Side-chain requirements for a minibinder against a bacterial OGFr-domain protein

A surface that mixes exposed hydrophobic groups with charged side chains makes two demands of a binder: it must cover the nonpolar patches, and it must leave each nearby charge with either a partner or access to water. The site considered here, on a bacterial protein containing the opioid growth factor receptor (OGFr) conserved domain, poses this problem, with leucines and phenylalanines lying among arginines, histidines and acidic residues. All structures and outcomes below are computed rather than measured, with effects on binding judged from predicted complexes and their interface scores.

The target sequence is: MATSSRILDFLSGAGTDGSGRRIEEIQAWDDRRLEAVHDYIQWLFPLPEASGFNPDAPILTGTDIATLKHDPGLQEALRRSWRRMLAFYRLEAIAAPGAPVAALDAASVVRAHWMRPGDHNMLRISRILRCLALAGLGHEATLTLAALERVYAAPGGAQAIGARSLGFWRQAAGPDHPGIP

The 73-residue binder starts as: EEEEEELEEEEEELEKEMEKAYKRFERELAAVDPSSSSPESQRRFWQIYMKFEDENENIMEKMHKVEEKMEEQ

Here is the predicted structure of the unmutated complex.
């Protein structure tokens, strides 16, 4: 590409988000800060849909998406963000290449602070899954969904997540899945 | 003391704003068939979903700032 957008500059580490932060700073935040701050996730995992609510949120163009699909450096930046958020959600066991989903301690995830009906992290996870799928990281989206389905099946998981959230996650992660309940 | 009362009132207003945002999301989503494979229906679904996610994040950021000020009191 002869030029890049501001969101791609941010993802590459060459630019800053709307609050003047670089991607590496956010990737280094501890769990408390990732939970408490609410203006970064749109920059870490941008999407093409205009929100209509937040005019400062970055929006991926079709050209941006094409660039992401074919730029290993940008994809690796997204993977670093993905791995950080997996750790935040207690899903880090699936991050290593070849790691089986069965290695995940699903009971530990069910006990996490975010495992509550209606928790805002259910929405963030949909964003993460959709961004990964659009950016050519469908394998990572599939692994993440498989891990979440394992958590859902564990004792207490379905109560905490709810069928609606699981349906949205399934739709976000990849191919069209009709029948969101 | 007056500052603390103002912060508690702001927190209550933000909680009401969150409830209103959730009710709007439910109403808008009810008008969309999430099982439809049409590109237009999928685009509308994601616009509704992402609008709510952004609104939710914005309200929570404001709540975070109120909580920080209350801890300083």
């Amino acid at each position: 590409m002869a030029t890049s957008s501001r969101i791609l500059d941010f993802l590459s580490g060459a630019g800053t988000d709307g609050s003047g932060r670089r991607i590496e700073e956010i990737q280094a935040w501890d769990d408390r800060r990732l939970e408490a701050v609410h203006d970064y996730i749109q920059w870490l995992f941008p999407l093409p849909e205009a929100s209509g609510f937040n005019p400062d949120a970055p929006i991926l163009t079709g050209t941006d998406i094409a660039t992401l699909k074919h730029d290993p450096g940008l994809q690796e930046a997204l993977r670093r963000s993905w791995r950080r958020m997996l750790a935040f959600y207690r899903l880090e066991a699936i991050a290593a290449p070849g790691a089986p989903v069965a290695a995940l301690d699903a009971a530990s995830v069910v006990r996490a602070h975010w495992m509550r009906p209606g928790d805002h992290n259910m929405l963030r996870i949909s964003r993460i899954l959709r961004c990964l799928a659009l950016a050519g990281l469908g394998h990572e989206a599939t692994l993440t969904l498989a891990a979440l389905e394992r958590v859902y099946a564990a004792p207490g998981g379905a109560q905490a997540i709810g069928a609606r959230s699981l349906g949205f996650w399934r739709q976000a992660a990849g191919p069209d899945h009709p029948g969101i309940p | 003391e007056e500052e603390e009362e103002e912060l508690e009132e702001e927190e209550e207003e933000l909680e009401k704003e969150m409830e209103k945002a959730y009710k709007r999301f439910e109403r808008e989503l009810a008008a969309v068939d999430p099982s439809s494979s049409s590109p237009e229906s999928q685009r509308r679904f994601w616009q509704i979903y992402m609008k709510f996610e952004d609104e939710n994040e914005n309200i929570m950021e404001k709540m975070h700032k109120v909580e920080e000020k209350m801890e300083e009191q």

The binder's first helix places Leu29 against target Phe168 and forms a salt bridge from Glu26 to target Arg164. Its second helix makes most of the contacts. Phe45, Trp46, Tyr49 and Phe52 cover a region that includes target Leu123, Phe168 and Gln171, while Glu53, Asp54 and Glu57 pair with target Arg127 and Arg124. Further along, Met60 and His64 reach target His38, His120 and Ala36. Each step mutates the binder and is compared with the parent sequence, the best design up to that point.

The first step, L29I/Q42R, is inferior to the parent sequence by the score. Binder Leu29 rests on target Phe168, whereas isoleucine only grazes Arg164. Binder Gln42 hydrogen-bonds to target Gln171, whereas arginine merely brushes Asp176 and Pro178. Each mutation trades a defined contact for a marginal one, so either could be responsible.

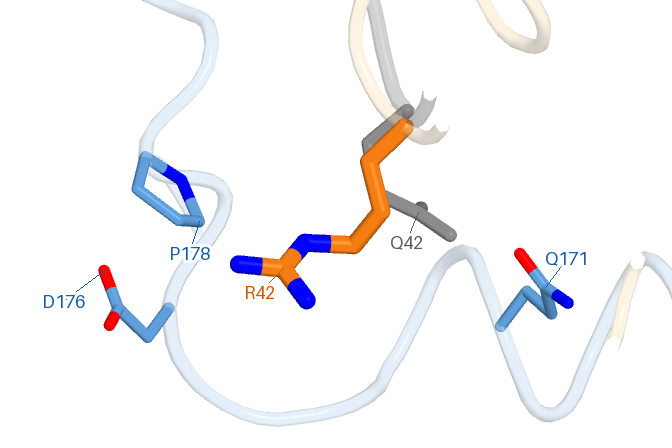
Q42R beside target Gln171, Asp176 and Pro178, with the old side chain in gray, the new one in orange and target residues in blue. Dashes in these pictures mark polar contacts in a single prediction; the description keeps to bonds found in a majority of the models.

E57Q/M60I scores as far inferior. Binder Glu57 hydrogen-bonds to target His38 and forms a salt bridge with Arg124; neutral glutamine keeps only a faint contact with His38. Isoleucine at 60 retains target His120 but loses His38, and binder Tyr49 loses its hydrogen bond to target Ser126. The missing charge pair and the weaker coverage of His38 probably outweigh the few contacts gained elsewhere.

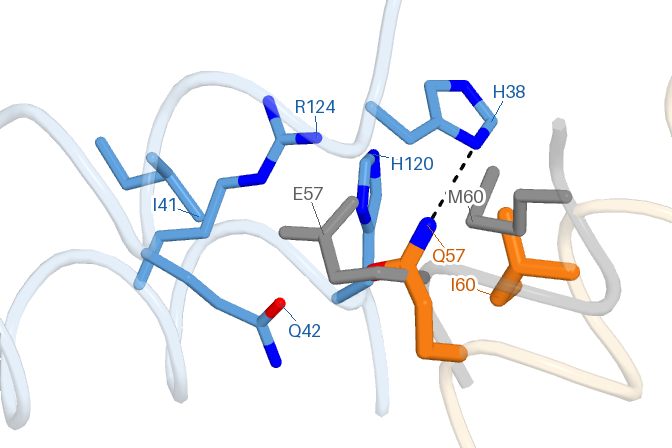
E57Q/M60I with target His38, Ile41, Gln42, His120 and Arg124.

With S35I/Q47E, the score is essentially unchanged and the parent sequence stays. Binder Ser35, a loop residue with no stable target contact, becomes an isoleucine that just reaches target Gln171. Position 47 only skims target Glu49 as either glutamine or glutamate, which may explain why an added negative charge is tolerated there.

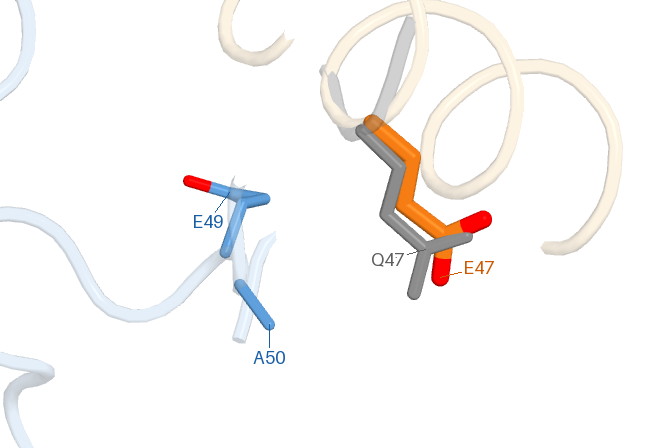
Q47E near target Glu49 and Ala50.

Q47F/E53H is superior by the score, and both mutations are carried forward. Phenylalanine at 47 remains as peripheral to target Glu49 and Ala50 as glutamine was. At 53, glutamate contacts target Leu123 and forms a salt bridge with Arg127; histidine keeps Leu123, lies against both Arg124 and Arg127, and hydrogen-bonds to the latter. A flat, polar ring suits arginine side chains, making His53 the likelier contributor, although it is not tested alone.

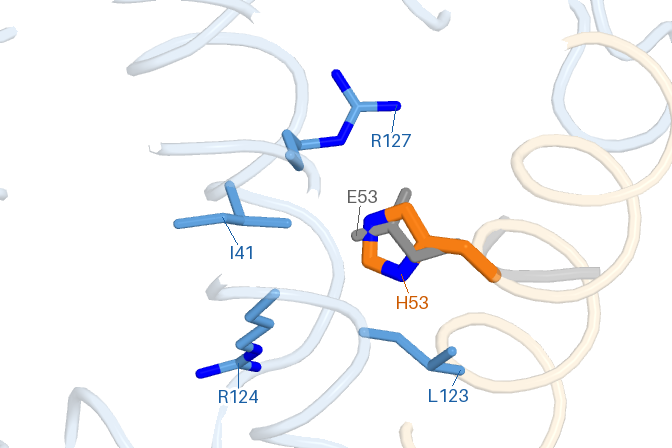
E53H among target Ile41, Leu123, Arg124 and Arg127.

F25W/H64Y gives a design inferior to this new parent sequence. Tryptophan at 25 keeps the phenylalanine's contact with target Phe168 and adds Leu123, while tyrosine at 64 meets target Ala36 as histidine does. Binder Glu57, however, loses its hydrogen bond to target His38. The larger rings may disturb the fit, but their own contacts do not explain the decline.

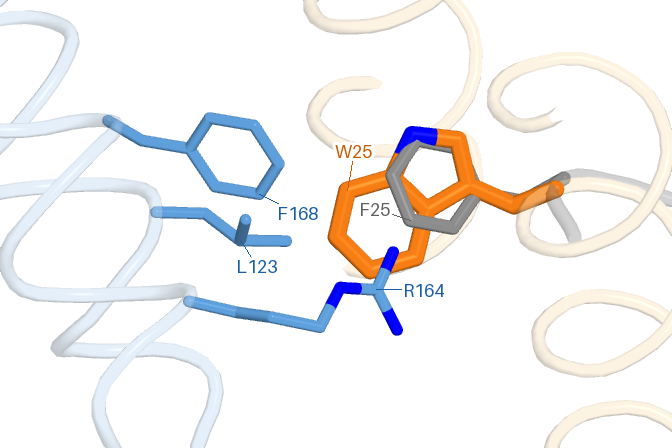
F25W with target Leu123, Arg164 and Phe168.

The score also ranks F45L/E57D as inferior. Binder Phe45 spans target Phe168 and Gln171, but leucine covers only Phe168. Aspartate at 57 preserves the charge yet gives up target His38 and Arg124 for a hydrogen bond to the target's Gln42. Alongside the glutamine variant, this suggests that position 57 needs both the charge and the length of glutamate, though the smaller residue at 45 may share the cost.

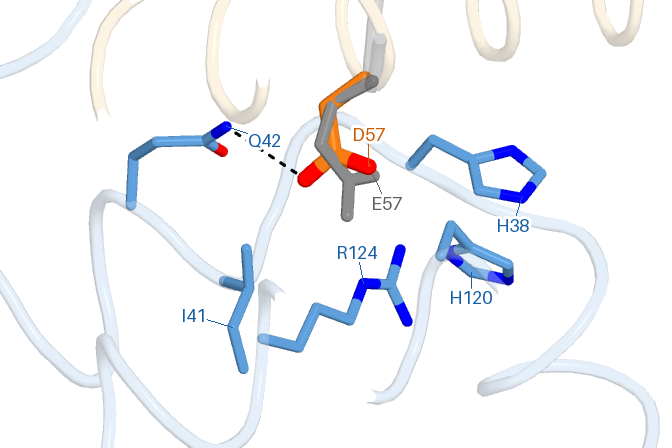
E57D with target His38, Ile41, Gln42, His120 and Arg124.

H53I/N58Y is level with the parent sequence and is not adopted. Isoleucine at 53 keeps target Leu123 but abandons the histidine's contacts with both arginines. Tyrosine at 58 settles against target Phe53 and Asn54, where asparagine only grazes Phe53. Gain and loss may cancel, or His53 may matter less than its contacts imply.

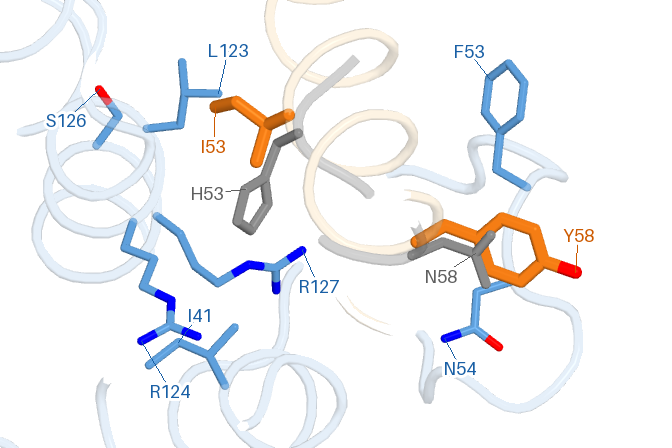
H53I/N58Y with target Ile41, Phe53, Asn54, Leu123, Arg124, Ser126 and Arg127.

M50F/K51G proves superior by the score and becomes the parent sequence. Binder Met50 lies against target Leu47, Glu49 and Arg127; phenylalanine gives up Glu49, keeps the other two and adds Ser126 and Arg130. A rigid ring plausibly fills this space between leucine and arginine side chains more completely. Position 51 makes only glancing contact with target Ser51 as lysine, and with Ser51 and Phe53 as glycine, so the contacts point to Phe50 without isolating it.

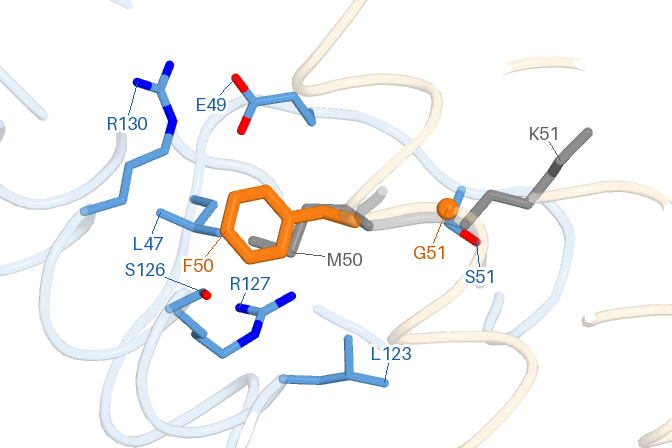
M50F/K51G with target Leu47, Glu49, Ser51, Leu123, Ser126, Arg127 and Arg130.

By the score, F25D/M60L is far inferior. Binder Phe25, now only brushing target Arg164, becomes an aspartate with no stable target contact. Leucine at 60 retains both of methionine's partners, target His38 and His120, while binder Phe45 loses target Gln171. These modest changes do not account for so large a drop. One possibility is that a charge at 25 disrupts hydrophobic packing between the binder's helices.

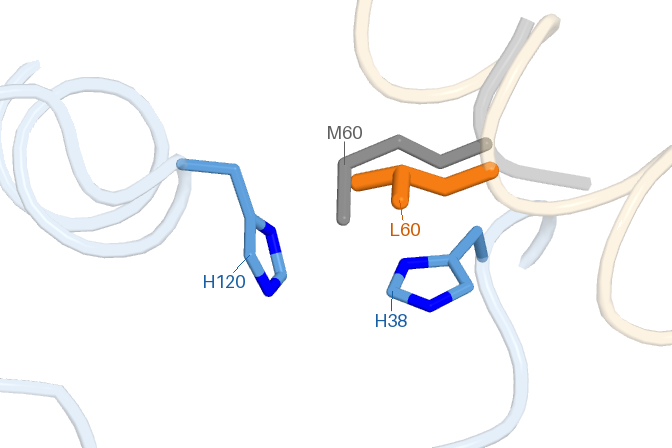
M60L beside target His38 and His120.

L29V/F50G is likewise far inferior. Valine at 29 loses target Phe168, as isoleucine did, suggesting that these β-branched residues lack leucine's reach. Glycine at 50 removes the ring that covers target Leu47, Ser126, Arg127 and Arg130, leaving a faint contact with Ser51. Binder Tyr49 also loses its hold on target Ser126 and Phe168. An emptied space at the center of the interface is a likely cause, perhaps compounded by a more flexible helix.

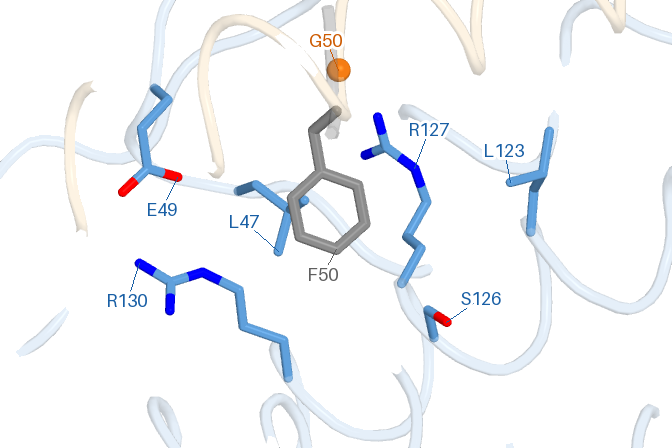
F50G with target Leu47, Glu49, Leu123, Ser126, Arg127 and Arg130.

F47R/E61G yields a superior score, and both mutations enter the parent sequence. Arginine at 47 is no more engaged than phenylalanine, though its charge complements nearby target Glu49. Binder Glu61 hydrogen-bonds to the backbone of target His38 but sits close to the like-charged Asp39; glycine removes both the bond and the repulsion. Binder Pro39 also gains a contact with target Pro178. Better electrostatics at one or both positions is a reasonable interpretation.

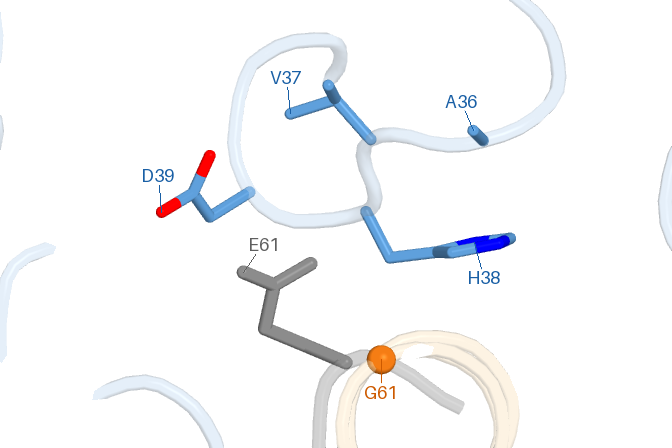
E61G near target Ala36, Val37, His38 and Asp39.

The score does not distinguish E26D/N58A from the parent sequence, which is retained. Aspartate at 26 preserves the salt bridge to target Arg164, so this pairing appears to accept a shorter acid. Alanine at 58, like asparagine, makes only slight contact with target Phe53.

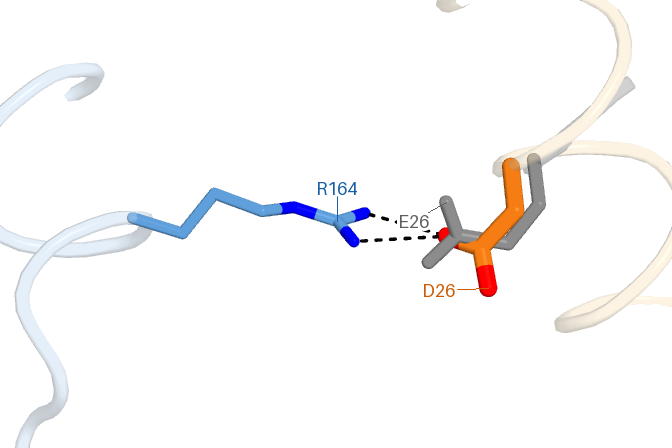
E26D beside target Arg164.

Y22D/E55K also scores about the same and is set aside. Aspartate at 22 loses only the tyrosine's marginal contact with target Arg164. Lysine at 55 lies against target Phe53 just as glutamate does, suggesting that this contact uses the aliphatic part of the side chain more than its charge.

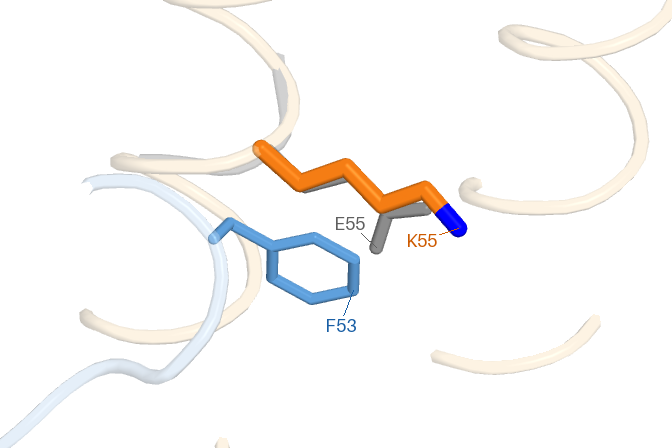
E55K beside target Phe53.

Y49N/N56F produces a far inferior design. Binder Tyr49 covers target Leu123, Ser126 and Phe168 and hydrogen-bonds to Ser126; the much smaller asparagine keeps only Phe168. At 56, phenylalanine exchanges asparagine's contact with target Leu123 for one with His120, which binder Met60 no longer meets. Both mutations withdraw from Leu123, and uncovering this hydrophobic residue probably contributes to the loss.

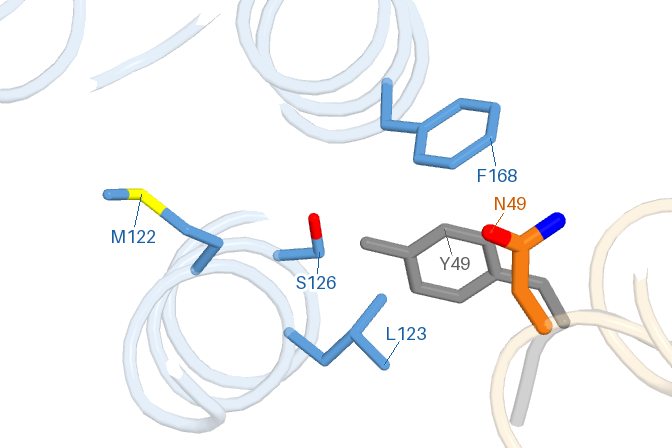
Y49N with target Met122, Leu123, Ser126 and Phe168.

The score places F45Q/F52I far below the parent sequence. Glutamine at 45 makes no stable contact where phenylalanine covers target Phe168 and Gln171. Isoleucine at 52 scarcely reaches target Leu123, on which the phenylalanine rests. Binder Trp46 picks up Phe168, but this apparently cannot replace two aromatic rings.

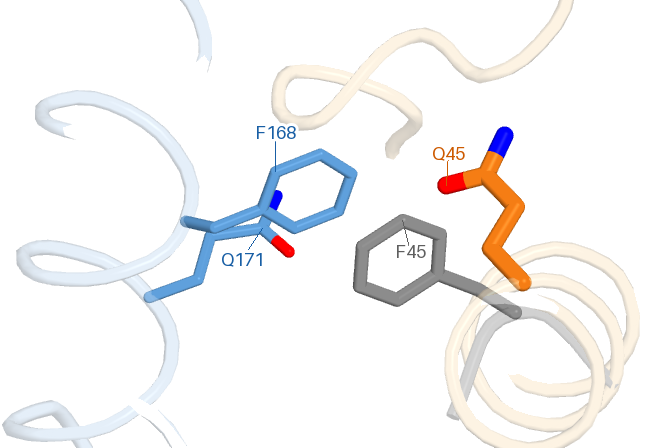
F45Q near target Phe168 and Gln171.

F52E/N56L is inferior by the score. Glutamate at 52 still contacts target Leu123, but presents a charged side chain where phenylalanine offers a nonpolar face. Leucine at 56 makes less contact with Leu123 than asparagine does, and binder Leu29 loses target Phe168. A poorer hydrophobic match around Leu123 is the probable explanation.

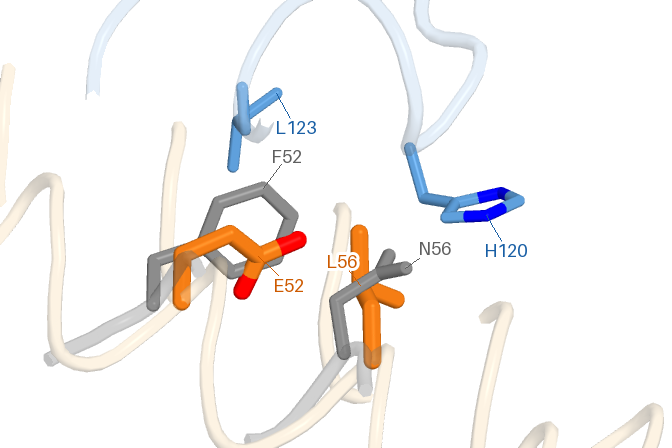
F52E/N56L with target His120 and Leu123.

G51A/N56Q is comparable to the parent sequence and does not replace it. Alanine at 51 stays peripheral, brushing target Ser51 and Phe53, which suggests that glycine is not essential. Glutamine at 56 shifts from target Leu123 to His120. Since phenylalanine made the same shift, the large loss with Y49N/N56F more likely reflects the missing tyrosine, although the bulk of phenylalanine may also matter.

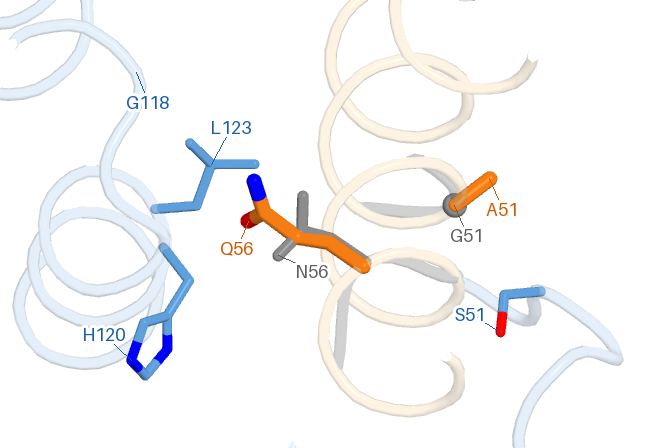
G51A/N56Q with target Ser51, Gly118, His120 and Leu123.

The best design overall carries Q47R/M50F/K51G/E53H/E61G. It is far superior to the starting design by the score, and its interface is predicted with confidence.

Its sequence is: EEEEEELEEEEEELEKEMEKAYKRFERELAAVDPSSSSPESQRRFWRIYFGFHDENENIMGKMHKVEEKMEEQ

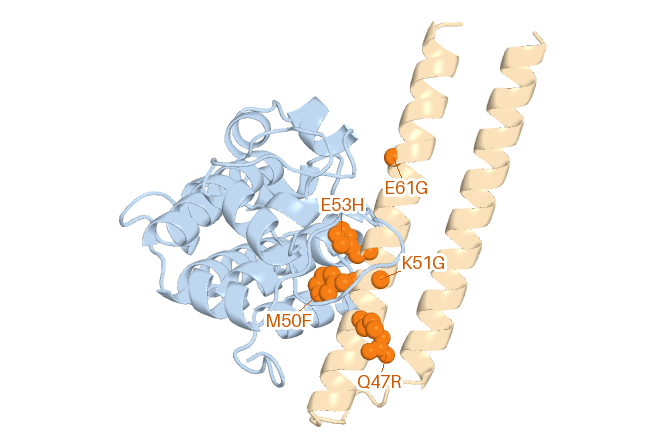
The final complex, with the target in pale blue, the binder in pale orange and side chains that differ from the start as orange spheres.

Because the mutations come in pairs, preferences at single positions remain inferences. The predictions favor an aromatic core on the binder's second helix: Phe45 on target Phe168 and Gln171, Tyr49 on Leu123 and Phe168 with a hydrogen bond to Ser126, Phe50 among Leu47, Arg127 and Arg130, and Phe52 on Leu123. Binder Leu29 adds coverage of target Phe168. Trp46, never varied, extends the core to target Arg130 and Ala172.

Around this core, the predictions favor polar groups that reach their partners. Binder Glu57 engages target His38 and Arg124, with Met60 alongside on His38 and His120. Target Arg127 is met by the binder's His53 and its unvaried Asp54, although an aliphatic residue at 53 is tolerated when paired with Tyr58. Either acid serves at 26 opposite target Arg164, and binder positions 22, 35, 47, 51, 55 and 58 appear permissive.

The changes to avoid, on these predictions, are smaller or more polar residues in the aromatic core, β-branched residues at 29, and a shortened or neutral side chain at 57. Replacing Phe25 or Met60 also accompanies poorer scores, for less clear reasons, and an acid at 61 is probably best omitted because it lies close to target Asp39.